# Mutating a minibinder against HxlR

The target is the putative HTH-type transcriptional activator HxlR from Streptococcus sobrinus.

Target sequence: MVENSCPVKLTLSLISSKWKVLIIHELLSGKKRYGQLERTLSPITKKVLSENLRELETGSLIGRTVYPTKPVKVEYYLTDLGFSLEPILNAMSDWGEAYKRINEG

Starting binder sequence: ESLFDDFFEDEEERRRFRRFARLFFKYLEELSGLPYDEDGKEDVLAEVRLTFPDPEEYGPDDERFKEDLRSTVEEVLRRYS

The two are predicted to dock like this:
């Protein structure tokens, strides 16, 4: 659990990897299997993908569902907390676009 | 710090991963008896990597690693059965 630091710093600590942001963005459209994430996020390695998924799960931003099928199926999904980041990501995108316009002038 | 720069595999790391993957798929086939499609194999592999986050660090002849990997695959398969 992250202790009493600046709230913005806390948020950054939970999503401070480009891979974490990309994983969250991909899961906004629905549940995904590991292989689907790996293919979409190429050239991410399995090592890096697994590390980022573990960290996001530890932060309660994603979960996974294990289906009792044969063969096994596992899907990753955003928790309600993970979904709540969408407006923040959108605001960051809007700010970046505005910044780009200012620096083009 | 260079954490972002260290997330890409080099050739030796890719070679070690391929060795791990061969052992993993061998044990998956032996212990399950089921034909897995690619996504199924990836799902089980991802669960095994929760135990072995850096399987690439083990040598191909490490008998303790082989035993631990086999046991982990068996445990994962039992968990999902």
């Amino acid at each position: 659990m992250v202790e009493n630091s600046c709230p913005v710093k806390l948020t950054l600590s939970l999503i401070s990897s480009k891979w974490k942001v990309l994983i969250i963005h991909e899961l906004l459209s629905g549940k995904k299997r590991y292989g689907q994430l790996e293919r979409t996020l190429s050239p991410i390695t399995k090592k890096v993908l697994s590390e980022n998924l573990r960290e996001l799960e530890t932060g309660s931003l994603i979960g996974r569902t294990v289906y009792p099928t044969k063969p096994v199926k596992v899907e990753y999904y955003l928790t309600d907390l993970g979904f709540s980041l969408e407006p923040i990501l959108n605001a960051m995108s809007d700010w970046g676009e505005a910044y780009k316009r200012i620096n083009e002038g | 710090e260079s954490l972002f720069d260290d997330f890409f595999e080099d050739e030796e790391e890719r070679r070690r991963f391929r060795r791990f993957a061969r052992l993993f798929f061998k044990y998956l086939e032996e212990l399950s008896g089921l034909p897995y499609d690619e996504d199924g194999k990836e799902d089980v592999l991802a669960e095994v990597r929760l135990t072995f986050p850096d399987p690439e660090e083990y040598g191909p002849d490490d008998e303790r690693f082989k035993e631990d990997l086999r046991s982990t695959v068996e445990e994962v398969l039992r968990r999902y059965s």

All structures and binding outcomes here are computed predictions, not measurements.

## Variant 1

Q: Should we expect Asp43→Ile, in the binder's second helix, to leave binding intact or change it?

A: Change it, for the worse, by prediction. Neither the starting design nor this variant docks convincingly, so contacts cannot explain why. We keep the starting design.

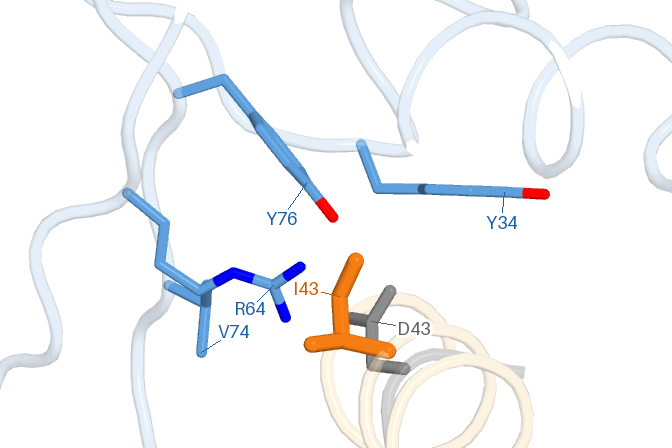
Asp43→Ile (old side chain gray, new orange) near target Tyr34, Arg64 and Val74 (blue), with the old binder laid onto the new pose. Throughout, dashed lines are the polar contacts of just the one model drawn; the discussion ignores those that don't recur across predictions.

## Variant 2

Q: Does Ala46→Gly, in the same helix, help or hurt?

A: It helps predicted binding. The binder now takes a definite position, with Gly46 just grazing target Tyr34. Glycine usually destabilizes a helix, but losing the methyl group may let this one sit closer to the target. This becomes the best design so far.

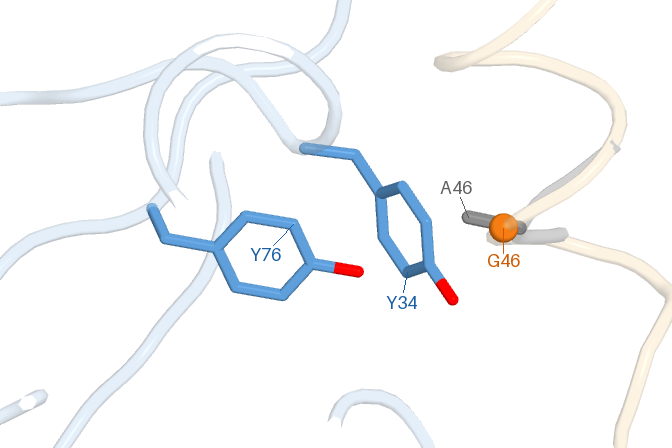
Ala46→Gly beside target Tyr34 and Tyr76.

## Variant 3

Q: Would Leu50→Met, one helical turn along, tighten or loosen the grip on the target?

A: Neither, by prediction. Leucine rests against target Ser50, Glu51 and Arg54, while methionine meets target Leu53, Arg54 and Arg64. The flexible side chain seems to trade one patch for a comparable one, and Leu50 stays.

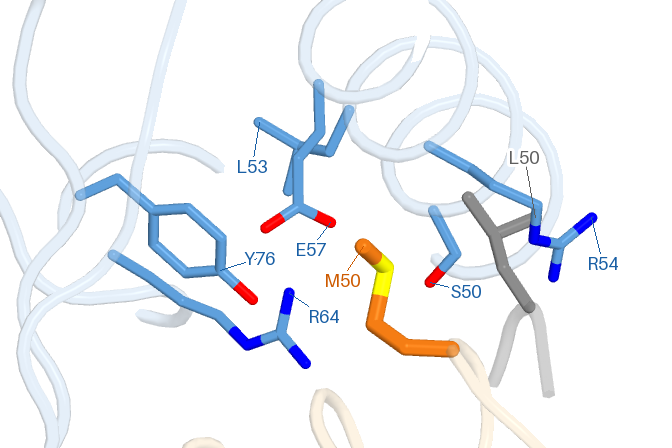
Leu50→Met near target Leu53, Arg54 and Arg64, with the old binder laid onto the new pose.

## Variant 4

Q: Would Leu34→Ile + Asp43→Glu + Ser81→Ala be a gain or a loss for binding?

A: A large predicted loss, leaving no reliable placement. Beforehand, the binder's loop residue Leu34 lies against target Lys70 and Pro71, and its terminal Ser81 brushes that lysine. Binder Asp43 forms a salt bridge with target Arg33 and a hydrogen bond to the backbone of target Val74. Glutamate may be too long for that arrangement, though no mutation is isolated here.

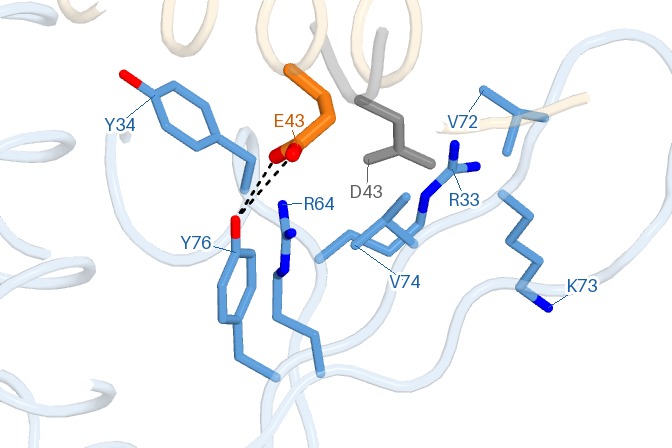
Asp43→Glu near target Arg33, Lys73 and Val74.

## Variant 5

Q: How should Asp39→Met, early in the second helix, compare with the best design so far?

A: Predicted binding is severely impaired. Asp39 makes a salt bridge with target Arg39, which uncharged methionine cannot replace. Losing that pair may be why the variant finds no clear docking position.

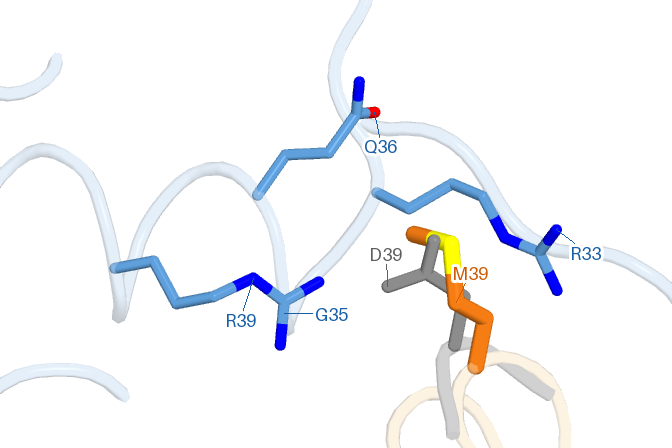
Asp39→Met near target Gly35, Gln36 and Arg39.

## Variant 6

Q: Suppose Tyr27→Asp enters the binder's first helix. What happens to binding?

A: It is expected to weaken, and the docking becomes uncertain. Tyr27 has no consistent target contact, so the interface offers no explanation. Perhaps aspartate, a poor helix former, unsettles the binder's own fold.

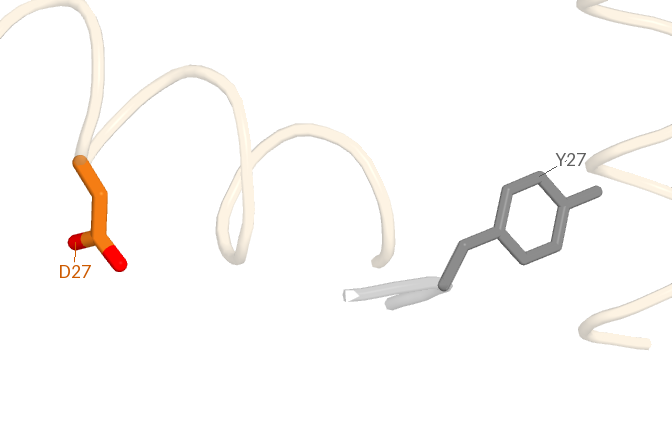
Tyr27→Asp laid onto the earlier pose, with no target residue close enough to draw.

## Variant 7

Q: Should we expect Glu38→Trp, in the second helix, to leave binding intact or change it?

A: Change it, much for the worse, with no dependable complex predicted. Glu38 has no regular partner on the target, so a lost contact is not the explanation. The bulky ring or the missing negative charge could be responsible.

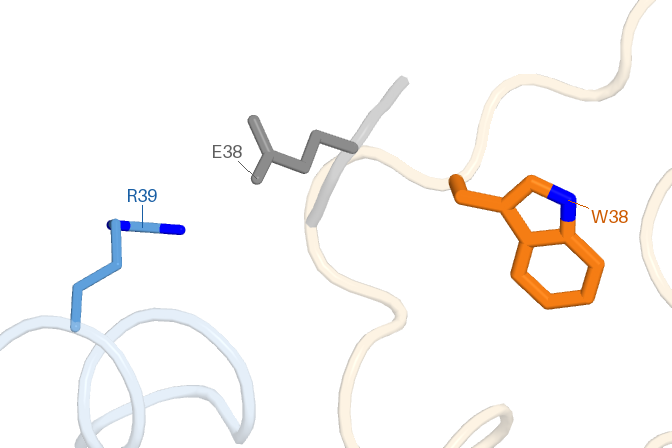
Glu38→Trp laid onto the earlier pose, near target Arg39.

## Variant 8

Q: Does Leu34→Glu + Glu42→Leu + Leu50→Pro + Tyr80→Phe help or hurt?

A: It hurts predicted binding badly, and the binder loses its defined position. Binder Leu34 and Leu50 both supply packing beforehand, Glu42 in the second helix pairs with target Lys46, and Tyr80 in the third covers target Val66 and Val72. Proline inside a helix is a natural suspect, as is a charge replacing Leu34, but we cannot separate the four effects.

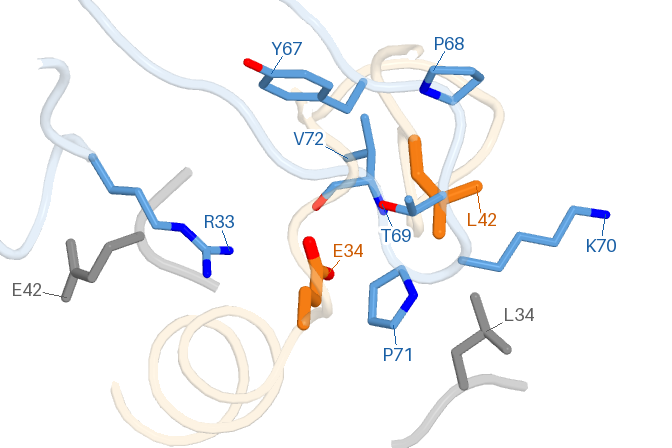
Glu42→Leu + Leu34→Glu laid onto the earlier pose, near target Arg33, Lys70 and Pro71.

## Variant 9

Q: Would Leu50→Ile tighten or loosen the grip?

A: Loosen it greatly, by prediction. Leucine's packing against target Ser50, Glu51 and Arg54 gives way to uncertain docking. Since methionine is tolerated here, shape probably matters: isoleucine is just as hydrophobic as leucine, but it branches next to the backbone, which may crowd the helix.

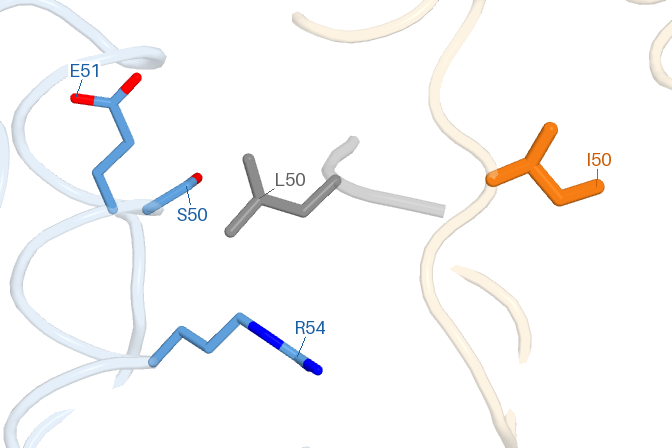
Leu50→Ile laid onto the earlier pose, near target Ser50, Glu51 and Arg54.

## Variant 10

Q: Would Leu34→Ile + Asp43→Asn + Leu45→Val be a gain or a loss?

A: A large computed loss, with no convincing complex. Asparagine lacks the charge for the salt bridge to target Arg33, and valine shortens a second-helix side chain that leans on target Lys46. Variant 4 also casts suspicion on changing binder Asp43, but both variants include Leu34→Ile, so the cause remains open.

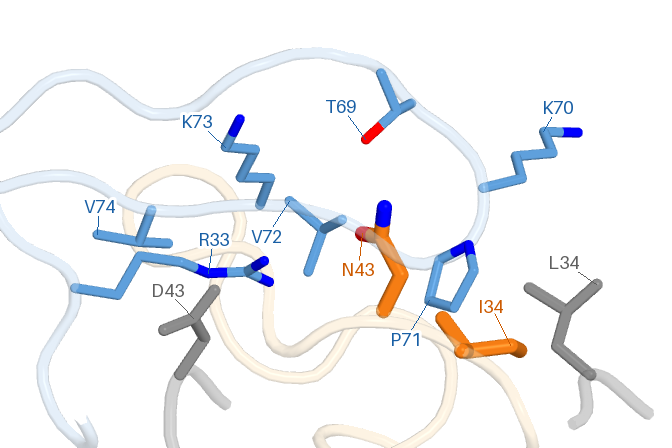
Asp43→Asn + Leu34→Ile laid onto the earlier pose, near target Arg33, Pro71 and Val74.

## Variant 11

Q: How should Glu42→Pro compare with the best design so far?

A: Binding is predicted to be far poorer, and the placement is unreliable. Glu42 touches target Gly35 and pairs with target Lys46, although it also sits near the like-charged target Glu38. Proline removes the salt bridge and probably distorts the helix.

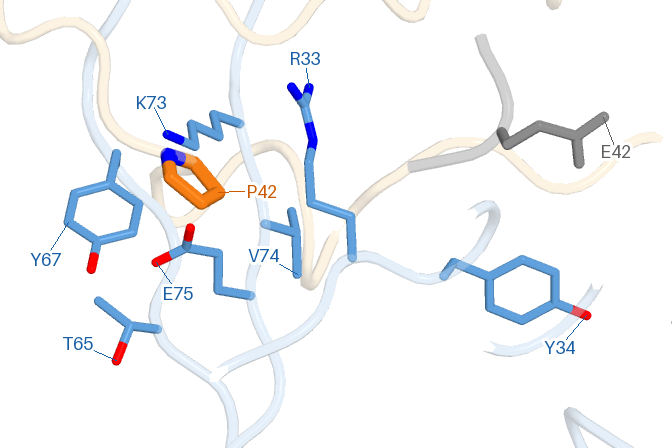
Glu42→Pro laid onto the earlier pose, near target Arg33, Tyr34 and Val74.

## Variant 12

Q: Suppose the mutation is Glu42→Gly. What happens to binding?

A: It is expected to weaken sharply, again without clear docking. Glycine removes the repulsion from target Glu38, but also the packing and the salt bridge. The position seems to need a substantial side chain that supports a helix.

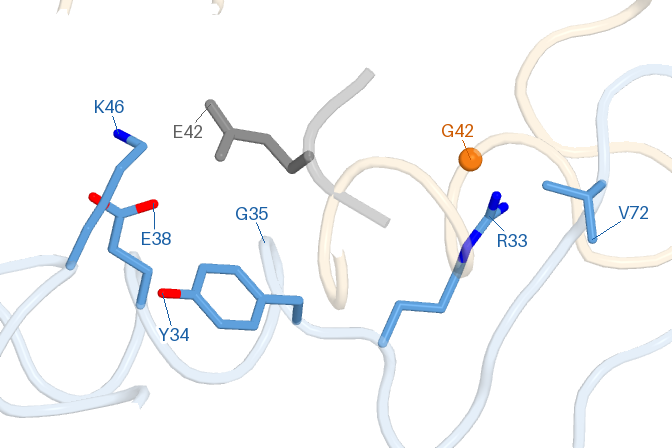
Glu42→Gly laid onto the earlier pose, near target Gly35, Glu38 and Lys46.

## Variant 13

Q: Should we expect Leu34→Met to leave binding intact or change it?

A: Leave it about intact, by prediction. Methionine covers target Lys70 and Pro71 as leucine does, suggesting that either suits this loop position. Binder Leu45 also gains contact with target Tyr34, without a clear benefit. Leu34 stays.

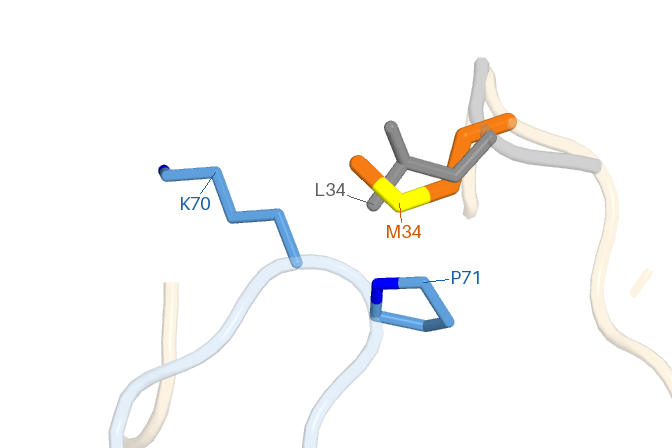
Leu34→Met beside target Lys70 and Pro71.

## Variant 14

Q: Does Phe7→Asp, in the binder's N-terminal loop, help or hurt?

A: It helps modelled binding. Neither residue touches the target consistently, so direct contacts do not explain the gain. Binder Leu45 picks up target Tyr34, but that also happens in variant 13 without benefit. A negative charge may suit this lysine- and arginine-rich surface. Phe7→Asp joins Ala46→Gly in the best design so far.

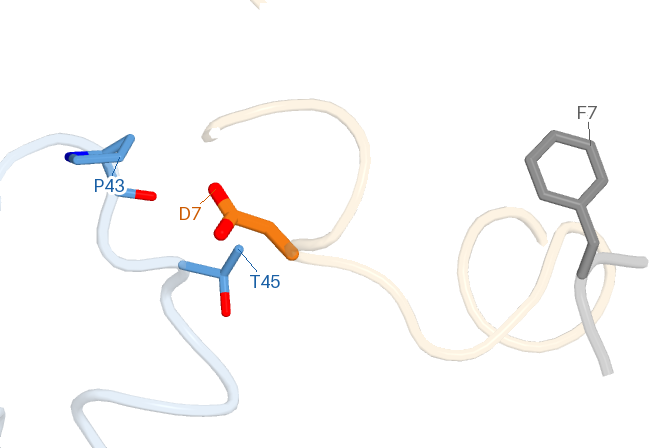
Phe7→Asp near target Pro43 and Thr45, with the old binder laid onto the new pose.

## Variant 15

Q: Would Glu9→Trp + Gly46→Phe + Arg49→Tyr tighten or loosen the grip?

A: Loosen it greatly, with no trustworthy complex predicted. Beforehand, the binder's loop residue Glu9 has no lasting contact, Gly46 skims target Tyr34 and Tyr76, and Arg49 meets target Ser50 and makes a backbone hydrogen bond with target Arg54. Crowding by phenylalanine would fit variant 2, though the other mutations may contribute.

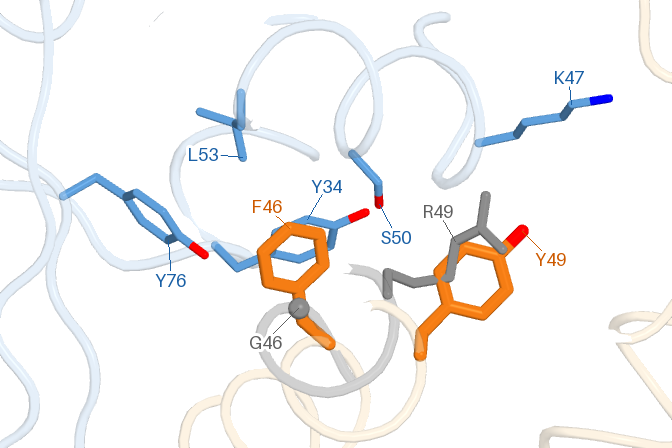
Arg49→Tyr + Gly46→Phe near target Tyr34, Ser50 and Tyr76.

## Variant 16

Q: Would Gly40→Ser + Glu42→Leu + Val44→Ile, all in the second helix, be a gain or a loss?

A: A predicted gain. Where Gly40 only grazes target Arg33, serine rests on target Pro71, and isoleucine turns a light touch on target Val72 into packing. Leu42 gives up the salt bridge with target Lys46, but avoids repulsion from target Glu38 and lies against target Tyr34 and Gly35. Binder Glu47 loses its packing against target Arg64.

A closer hydrophobic fit plausibly outweighs the losses, and all three mutations carry forward with shared credit. Glu42→Leu also appears in variant 8, so a losing combination need not condemn each member.

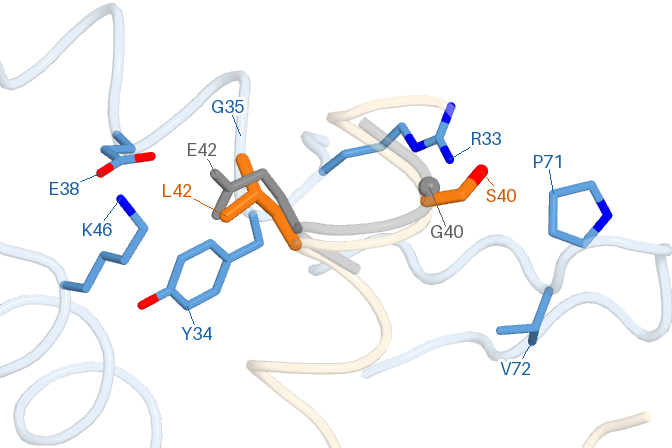
Glu42→Leu + Gly40→Ser near target Tyr34, Gly35, Glu38 and Pro71.

## Variant 17

Q: How should Phe8→Tyr + Asp37→Pro + Leu45→Tyr + Leu50→Met compare with the best design so far?

A: Predicted binding improves. Two previously unengaged loop positions join in: Tyr8 meets target Thr45 and Lys47, and Pro37 meets target Pro71. Tyr45 keeps leucine's partners, target Tyr34 and Lys46. Leu50 by now touches only target Arg64, and methionine adds target Leu53 and Arg54.

Elsewhere, binder Asp7 gains a backbone hydrogen bond with target Lys47 and packing against target Val48, while binder Phe17 leaves target Lys46. The broader loop contact may explain the gain, but no single mutation can claim it. All four carry forward.

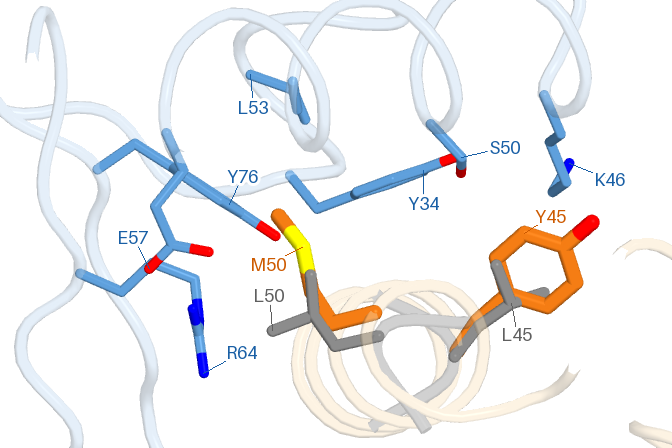
Leu50→Met + Leu45→Tyr near target Tyr34, Lys46, Leu53 and Arg64.

## Variant 18

Q: Suppose we introduce Phe17→Tyr + Asp39→Trp + Glu47→Ala + Ser81→Ile. What happens to binding?

A: It is expected to weaken severely, with no settled docking. Beforehand, Phe17 in the binder's first helix rests on target Lys47, while Ser81 has no stable contact. Binder Asp39 and Glu47 form salt bridges with target Arg39 and Arg64, respectively. Removing both is a plausible cause, consistent with variant 5, though not isolated here.

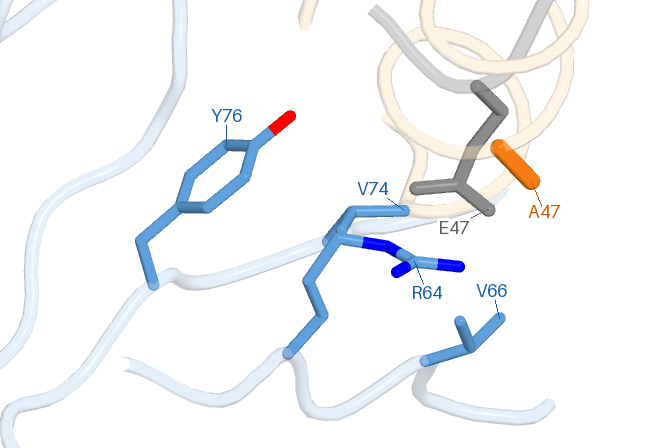
Glu47→Ala laid onto the earlier pose, near target Arg64, Val66 and Val74.

## What the predictions favor

The overall best is variant 17, predicted to bind far better than the start. It carries Phe7→Asp + Phe8→Tyr + Asp37→Pro + Gly40→Ser + Glu42→Leu + Val44→Ile + Leu45→Tyr + Ala46→Gly + Leu50→Met.

Final binder sequence: ESLFDDDYEDEEERRRFRRFARLFFKYLEELSGLPYPEDSKLDIYGEVRMTFPDPEEYGPDDERFKEDLRSTVEEVLRRYS

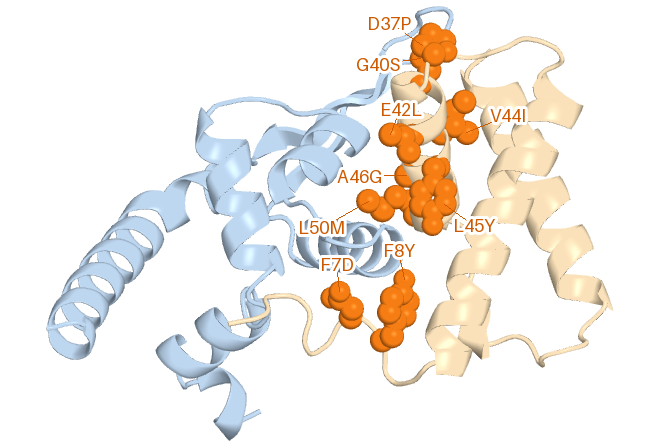
The whole final complex, with the target pale blue, the binder pale orange and side chains that differ from the start as orange spheres.

The predictions favor an interface carried by the binder's second helix, with acidic side chains facing target arginines. Binder Asp39, Asp43 and Glu47 pair with target Arg39, Arg33 and Arg64, respectively, and the evidence is cleanest for Asp39.

Between these charges, they favor close packing: glycine at binder position 46, and leucine or methionine at 50. Leu42, Ile44 and Tyr45 supply hydrophobic and aromatic surface against target Tyr34 and Val72, although they are favored only as parts of combinations.

Around that core, binder Tyr36, Pro37 and Ser40 gather on target Pro71, and binder Tyr80 covers target Val66 and Val72. Binder Asp7 and Tyr8 engage the target around Thr45 and Lys47, while binder position 34 accepts leucine or methionine.

The predictions argue against isoleucine at binder position 50, proline or glycine at 42, tryptophan at 38, removal of the acidic anchors and, probably, bulk at 46. They also disfavor Tyr27→Asp, so even a residue away from the interface cannot be assumed free to change.